# Substitutions in a nanobody against a polyketide cyclase/dehydrase

The target was a polyketide cyclase/dehydrase from Alphaproteobacteria.

Target sequence: MSEQRGADYAVIEIRGDVDRPVGEVWPIVGGFFDLDKWLGVPCVAQSGDGGIGSIRLVGDAIIEPMIGATQYSYTYAQTEGPMAPFFYHGTVACEGRGEARATIVYTLVYDQSSMDAQKRASERTRIEARFGGAIEAMKRAVLA

Starting nanobody, numbered sequentially along the chain: EVQLVESGGGLVQAGGSLRLSCVASGIDANLYFMAWYRQPPGNERDWVATISEVKTKYADSVKGRFTVSRDNAKNTLYLQMNSLEPEDTATYYCWDFETFIWGQGTLVTVSS

All structures and effects on binding are a computational model's plausible guesses, not measurements.

## Round 1: tyrosine 32 to arginine, phenylalanine 97 to arginine, glutamate 98 to aspartate

In the binder's CDR1 loop, Tyr32 touched target Pro82 and Arg126. In CDR3, Phe97 rested on target Gly59 and Ile62, while Glu98 formed salt bridges with the target's helical Arg126 and Arg130.

The predicted effect on binding, judged against the starting design, was a large reduction. No reliable pose emerged, but the added positive charges may have repelled the target's arginines.

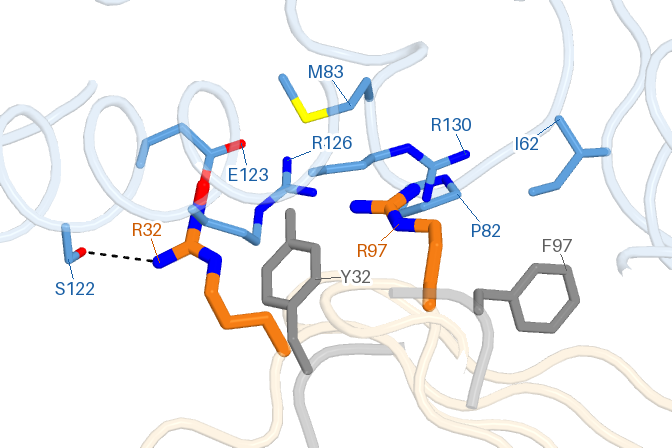
Arginine substitutions at binder positions 32 and 97, with old side chains gray, new ones orange, and target residues including Pro82, Arg126 and Arg130 blue. Each close-up shows one of several predicted models, with close polar atoms joined by dashes; the description keeps to bonds found in a majority of the models.

## Round 2: tyrosine 32 to histidine, phenylalanine 33 to isoleucine, phenylalanine 100 to methionine

Binder Tyr32 and Phe33 shared target Pro82, with Phe33 also reaching target Ile62. In CDR3, Phe100 lay against target Leu39, Val41 and Arg130.

The variant's predicted grip was far looser than before. Its placement was uncertain, though shrinking three aromatic side chains plausibly sacrificed nonpolar contact.

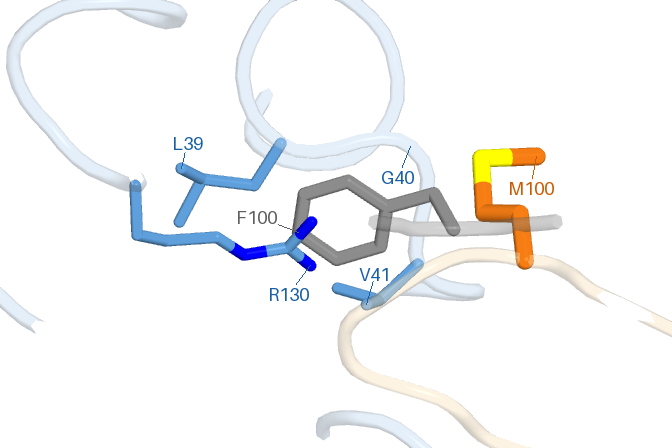
Binder phenylalanine 100 to methionine, with target Leu39, Val41 and Arg130.

## Round 3: phenylalanine 33 to tryptophan, phenylalanine 100 to tyrosine

These binder rings covered separate target patches: Ile62 and Pro82 for the first, and Leu39, Val41 and Arg130 for the second.

Against the starting design, the predicted advantage went to the variant, which became the incumbent. Binder Trp33 added target Ala61 and Gly81 to its contacts, while Tyr100 kept its packing and hydrogen-bonded to target Arg130. The broader ring, the new bond or both could have helped.

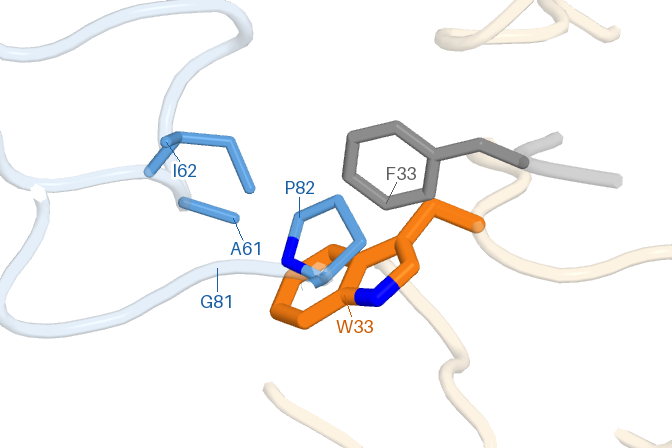
Binder phenylalanine 33 to tryptophan, with target Ala61, Ile62, Gly81 and Pro82.

## Round 4: glutamate 98 to phenylalanine, tyrosine 100 to arginine

Binder Glu98 paired with target Arg126 and Arg130, and binder Tyr100 also met the latter.

The computed effect was a large reduction in binding relative to the incumbent. No dependable structure resulted, but removing an acid and adding a base beside two arginines was probably unfavorable.

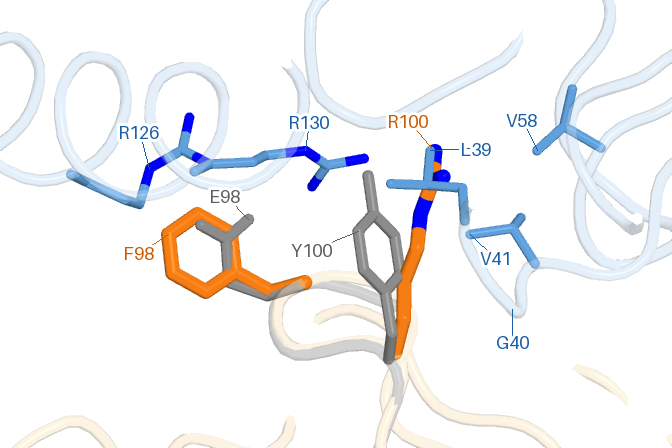
Binder glutamate 98 to phenylalanine and tyrosine 100 to arginine, overlaid on the incumbent's pose, with target Val41, Arg126 and Arg130.

## Round 5: lysine 57 to isoleucine, phenylalanine 97 to threonine, tyrosine 100 to tryptophan

Lys57 in CDR2 only grazed target Ala61 and Glu80. Binder Phe97 contacted target Val58, Ile62, Pro82 and Arg130, and Tyr100 covered the target's Leu39 patch.

The modelled grip was looser than the incumbent's. Without a trustworthy pose the cause stayed open, although losing the ring at 97 was a reasonable suspect.

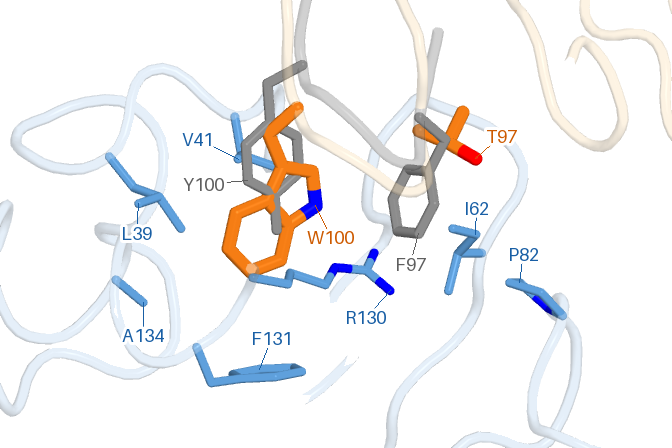
Binder phenylalanine 97 to threonine and tyrosine 100 to tryptophan, with target Leu39, Ile62 and Arg130.

## Round 6: threonine 50 to isoleucine, glutamate 98 to asparagine

Thr50 in CDR2 touched target Ala61, while binder Glu98 bridged the two target arginines.

In predicted binding, the incumbent held the advantage. Binder Ile50 gained contact with target Asp60, but Asn98 made only backbone hydrogen bonds with the arginines. The lost salt bridges likely outweighed the extra packing.

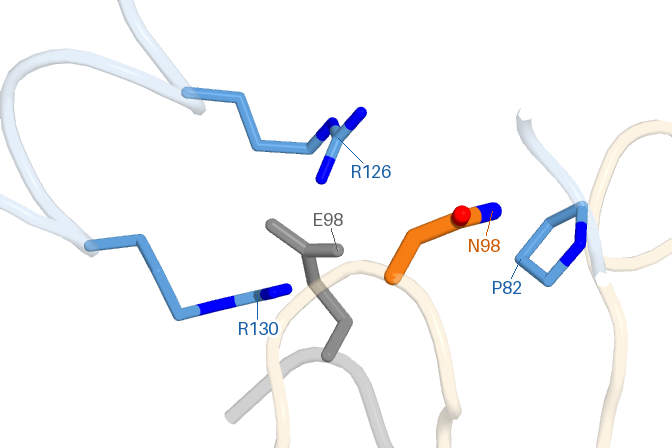
Binder glutamate 98 to asparagine, with target Pro82, Arg126 and Arg130.

## Round 7: threonine 50 to glutamine, phenylalanine 97 to arginine, tyrosine 100 to aspartate

All three binder residues met nonpolar target side chains, including Ala61, Ile62 and Val41, respectively.

The substitutions sharply reduced predicted binding compared with the incumbent, and the variant could not be placed reliably. Burying charges against nonpolar surface is costly, which may explain the result.

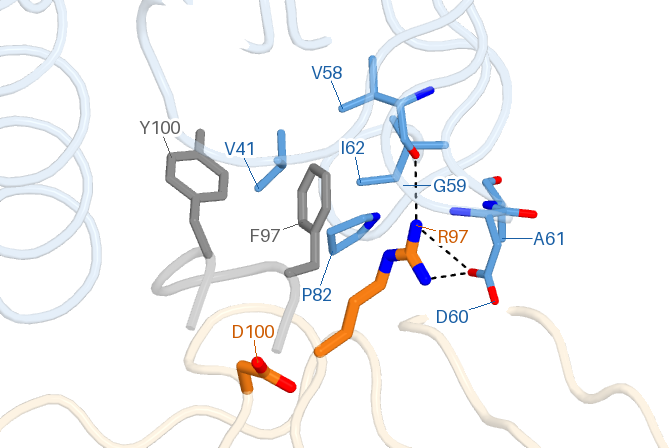
Binder phenylalanine 97 to arginine and tyrosine 100 to aspartate, with target Val41, Val58 and Ile62.

## Round 8: aspartate 28 to glutamate, asparagine 30 to serine, phenylalanine 97 to tyrosine

Asp28 and Asn30 in CDR1 had no persistent target contacts. Binder Phe97 sat among target Val58, Ile62, Pro82 and Arg130.

The predicted grip was far tighter than before, and all three substitutions were carried forward. Binder Tyr97 lay against target Gly59, Ala61 and Ile62 and hydrogen-bonded to the Gly59 backbone. A ring with a polar anchor seemed the likeliest cause, since binder Glu28 and Ser30 remained unengaged, but no variant isolated it. The gain came despite binder Glu98 losing its salt bridge to target Arg130.

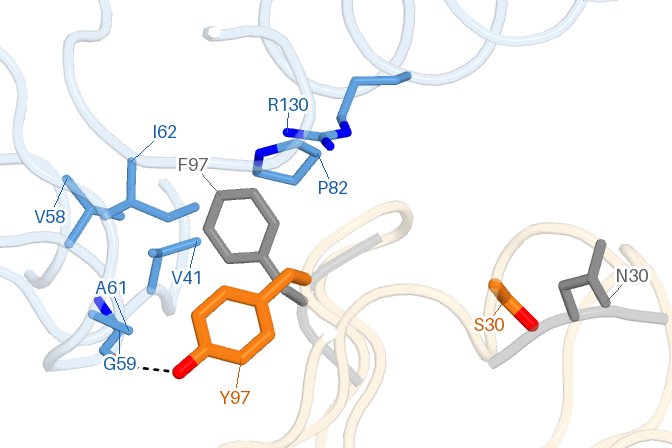
Binder phenylalanine 97 to tyrosine and asparagine 30 to serine, with target Gly59, Ala61 and Ile62.

## Round 9: tyrosine 32 to aspartate, lysine 55 to glutamate, threonine 99 to asparagine

Binder Tyr32 and Thr99 had no stable partners at this stage, while Lys55 in CDR2 formed a salt bridge with target Glu80.

The computed advantage in binding went to the variant, making it the incumbent. Binder Asp32 and Glu55 made no lasting contacts, and Tyr100 lost its hydrogen bond, but Asn99 leaned on target Arg126. Binder Glu28 now touched target Ser122 and formed a salt bridge and backbone hydrogen bond with Arg126. Better engagement of this target helix may have repaid the losses.

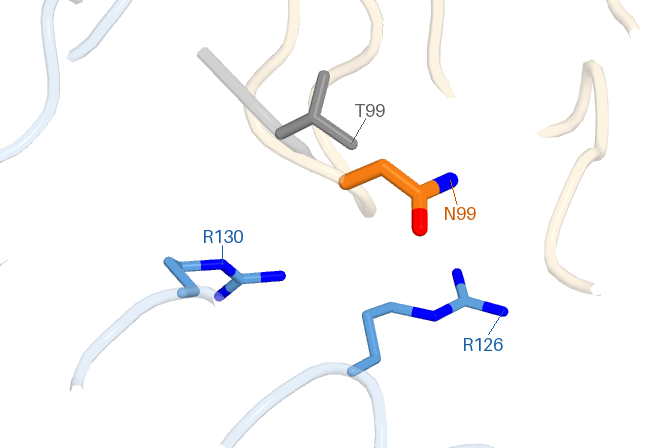
Binder threonine 99 to asparagine, with target Arg126 and Arg130.

## Round 10: glutamate 28 to serine, tyrosine 97 to methionine, glutamate 98 to tyrosine

Both binder glutamates paired with target Arg126, and Tyr97 bonded to target Gly59.

Judged against the incumbent, the predicted effect was a large loss of binding. Binder Ser28 disengaged, Met97 lacked the backbone bond, and Tyr98 hydrogen-bonded to target Lys119, Glu123 and Arg126. Those new bonds apparently could not replace the charge pairing and backbone anchor.

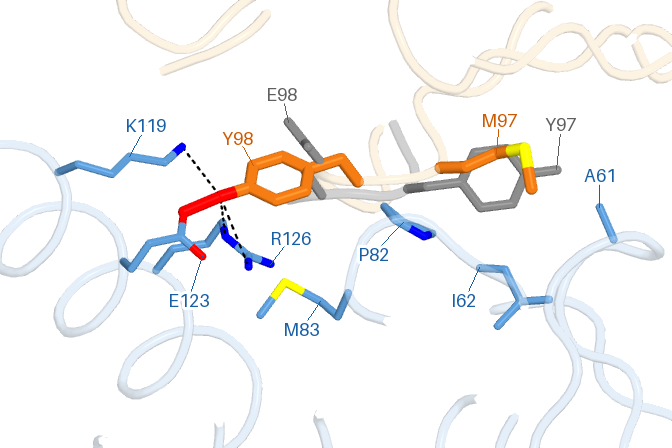
Binder tyrosine 97 to methionine and glutamate 98 to tyrosine, with target Ile62, Lys119, Glu123 and Arg126.

## Round 11: glutamate 28 to methionine, threonine 50 to serine, tyrosine 100 to asparagine

Binder Glu28 held target Arg126, Thr50 touched target Ala61, and Tyr100 spanned target Leu39, Val41 and Arg130.

The expected grip was much looser than the incumbent's. Binder Ser50 and Asn100 bonded to the target backbone at Gly59 and Leu39, respectively. However, Met28 disengaged, Asn100 covered less of the target, and binder Tyr97 lost its anchor, any of which could have contributed.

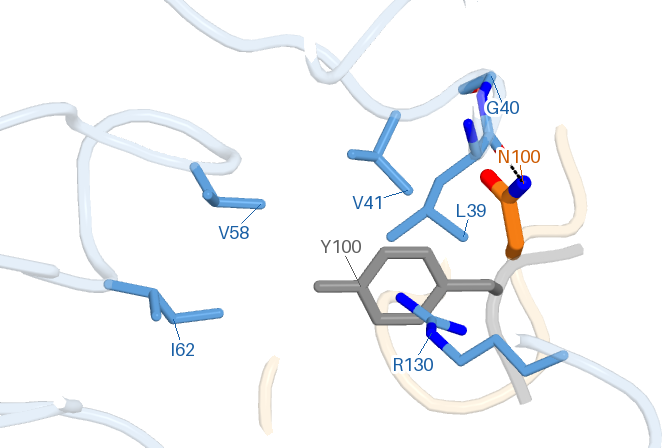
Binder tyrosine 100 to asparagine, with target Leu39, Val41 and Arg130.

## Round 12: lysine 57 to arginine, asparagine 99 to threonine, tyrosine 100 to histidine

Binder Lys57 brushed target Glu80, Asn99 met target Arg126, and Tyr100 covered the target's Leu39 patch.

Predicted binding favored the incumbent by a wide margin. Binder Arg57 bonded to the backbone of target Asp60 and Thr99 retained its partner, but His100 no longer reached target Leu39. Binder Glu28, though unchanged, lost its contacts too. These losses probably dominated.

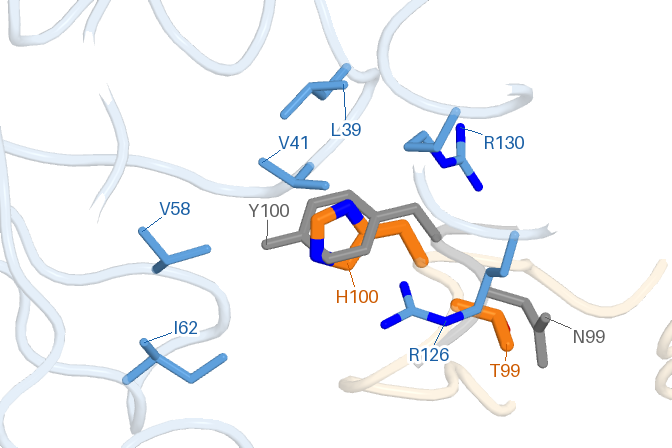
Binder asparagine 99 to threonine and tyrosine 100 to histidine, with target Leu39, Arg126 and Arg130.

## Round 13: tryptophan 33 to tyrosine, glutamate 98 to tyrosine, tyrosine 100 to glutamate

Binder Trp33 rested on target Gly81 and Pro82, Glu98 paired with target Arg126, and Tyr100 met target Leu39, Val41 and Arg130.

The modelled effect was a steep reduction in binding from the incumbent. No convincing pose explained it, but an acid at 100 may be a poor replacement for a ring, even near arginine.

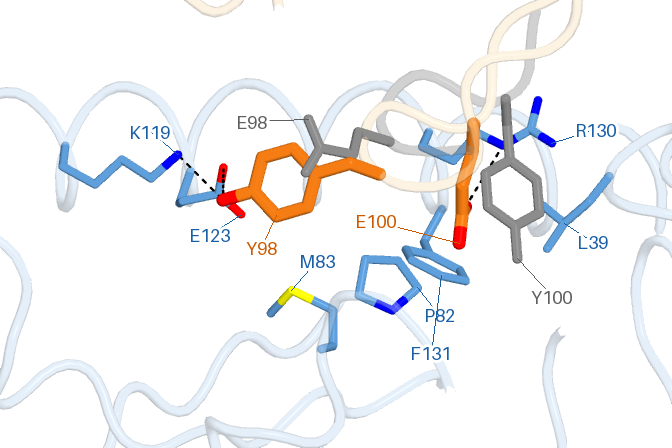
Binder glutamate 98 to tyrosine and tyrosine 100 to glutamate, with target Leu39, Pro82 and Arg130.

## Round 14: tyrosine 97 to arginine, glutamate 98 to arginine, tyrosine 100 to leucine

These CDR3 residues engaged the target around Gly59, Arg126 and Val41, respectively.

The predicted grip was far looser than the incumbent's, and the geometry was unresolved. As in round 1, repulsion from the target's arginines was a plausible contributor.

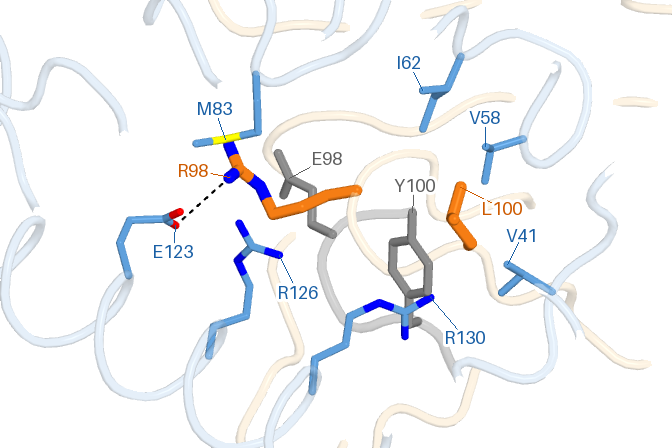
Binder glutamate 98 to arginine and tyrosine 100 to leucine, with target Val41, Arg126 and Arg130.

## Round 15: tryptophan 33 to leucine, tyrosine 97 to threonine, tyrosine 100 to glutamine

The three binder rings covered the target around Pro82, Ile62 and Leu39, respectively.

The incumbent had a large advantage in computed binding. The variant found no reliable placement, perhaps because so much aromatic surface disappeared at once.

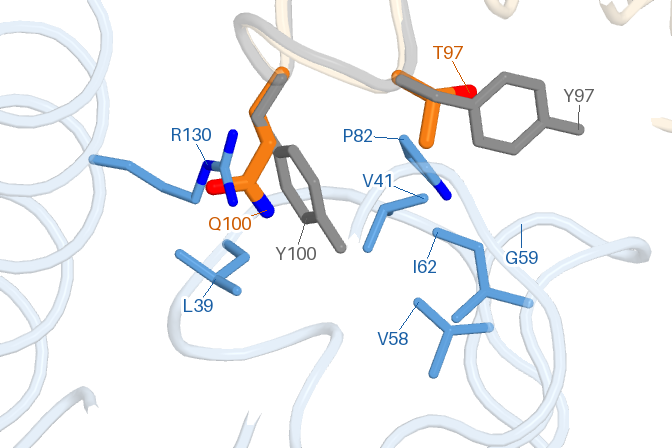
Binder tyrosine 97 to threonine and tyrosine 100 to glutamine, overlaid on the incumbent's pose, with target Leu39, Gly59 and Ile62.

## The resulting design and the target's preferences

The best design came from round 9 and combined the substitutions of rounds 3, 8 and 9. It was predicted to bind far better than the start, with a confidently modelled interface.

Final sequence: EVQLVESGGGLVQAGGSLRLSCVASGIEASLDWMAWYRQPPGNERDWVATISEVETKYADSVKGRFTVSRDNAKNTLYLQMNSLEPEDTATYYCWDYENYIWGQGTLVTVSS

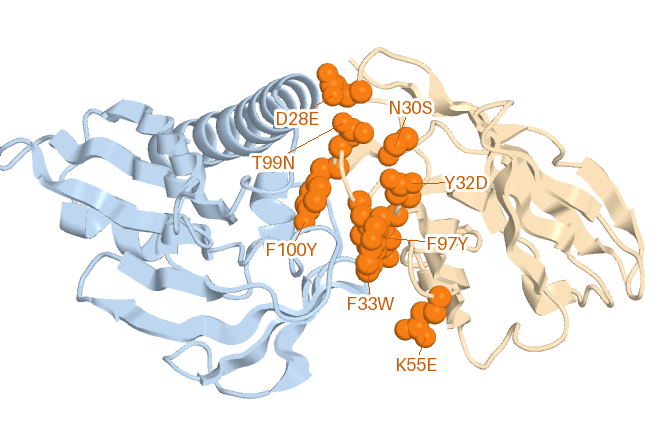
The final complex, with the target pale blue, the binder pale orange and side chains differing from the start as orange spheres.

Because substitutions came in groups, preferences at single positions remain inferences. The predictions favored three large binder rings: tryptophan at 33 over target Gly81 and Pro82, tyrosine at 97 against target Ile62 and bonded to the Gly59 backbone, and tyrosine at 100 across target Leu39, Val41 and Arg130. They also favored glutamates at binder positions 28 and 98 paired with target Arg126, with binder Asn99 alongside. The binder's Tyr37, Trp47, Thr50, Trp95 and Trp102 completed the interface along target residues 40–42 and 59–61.

The predictions argued against arginine at binder positions 97, 98 or 100, against removing either glutamate, and against replacing the three rings with smaller or charged side chains, even when the variant gained hydrogen bonds.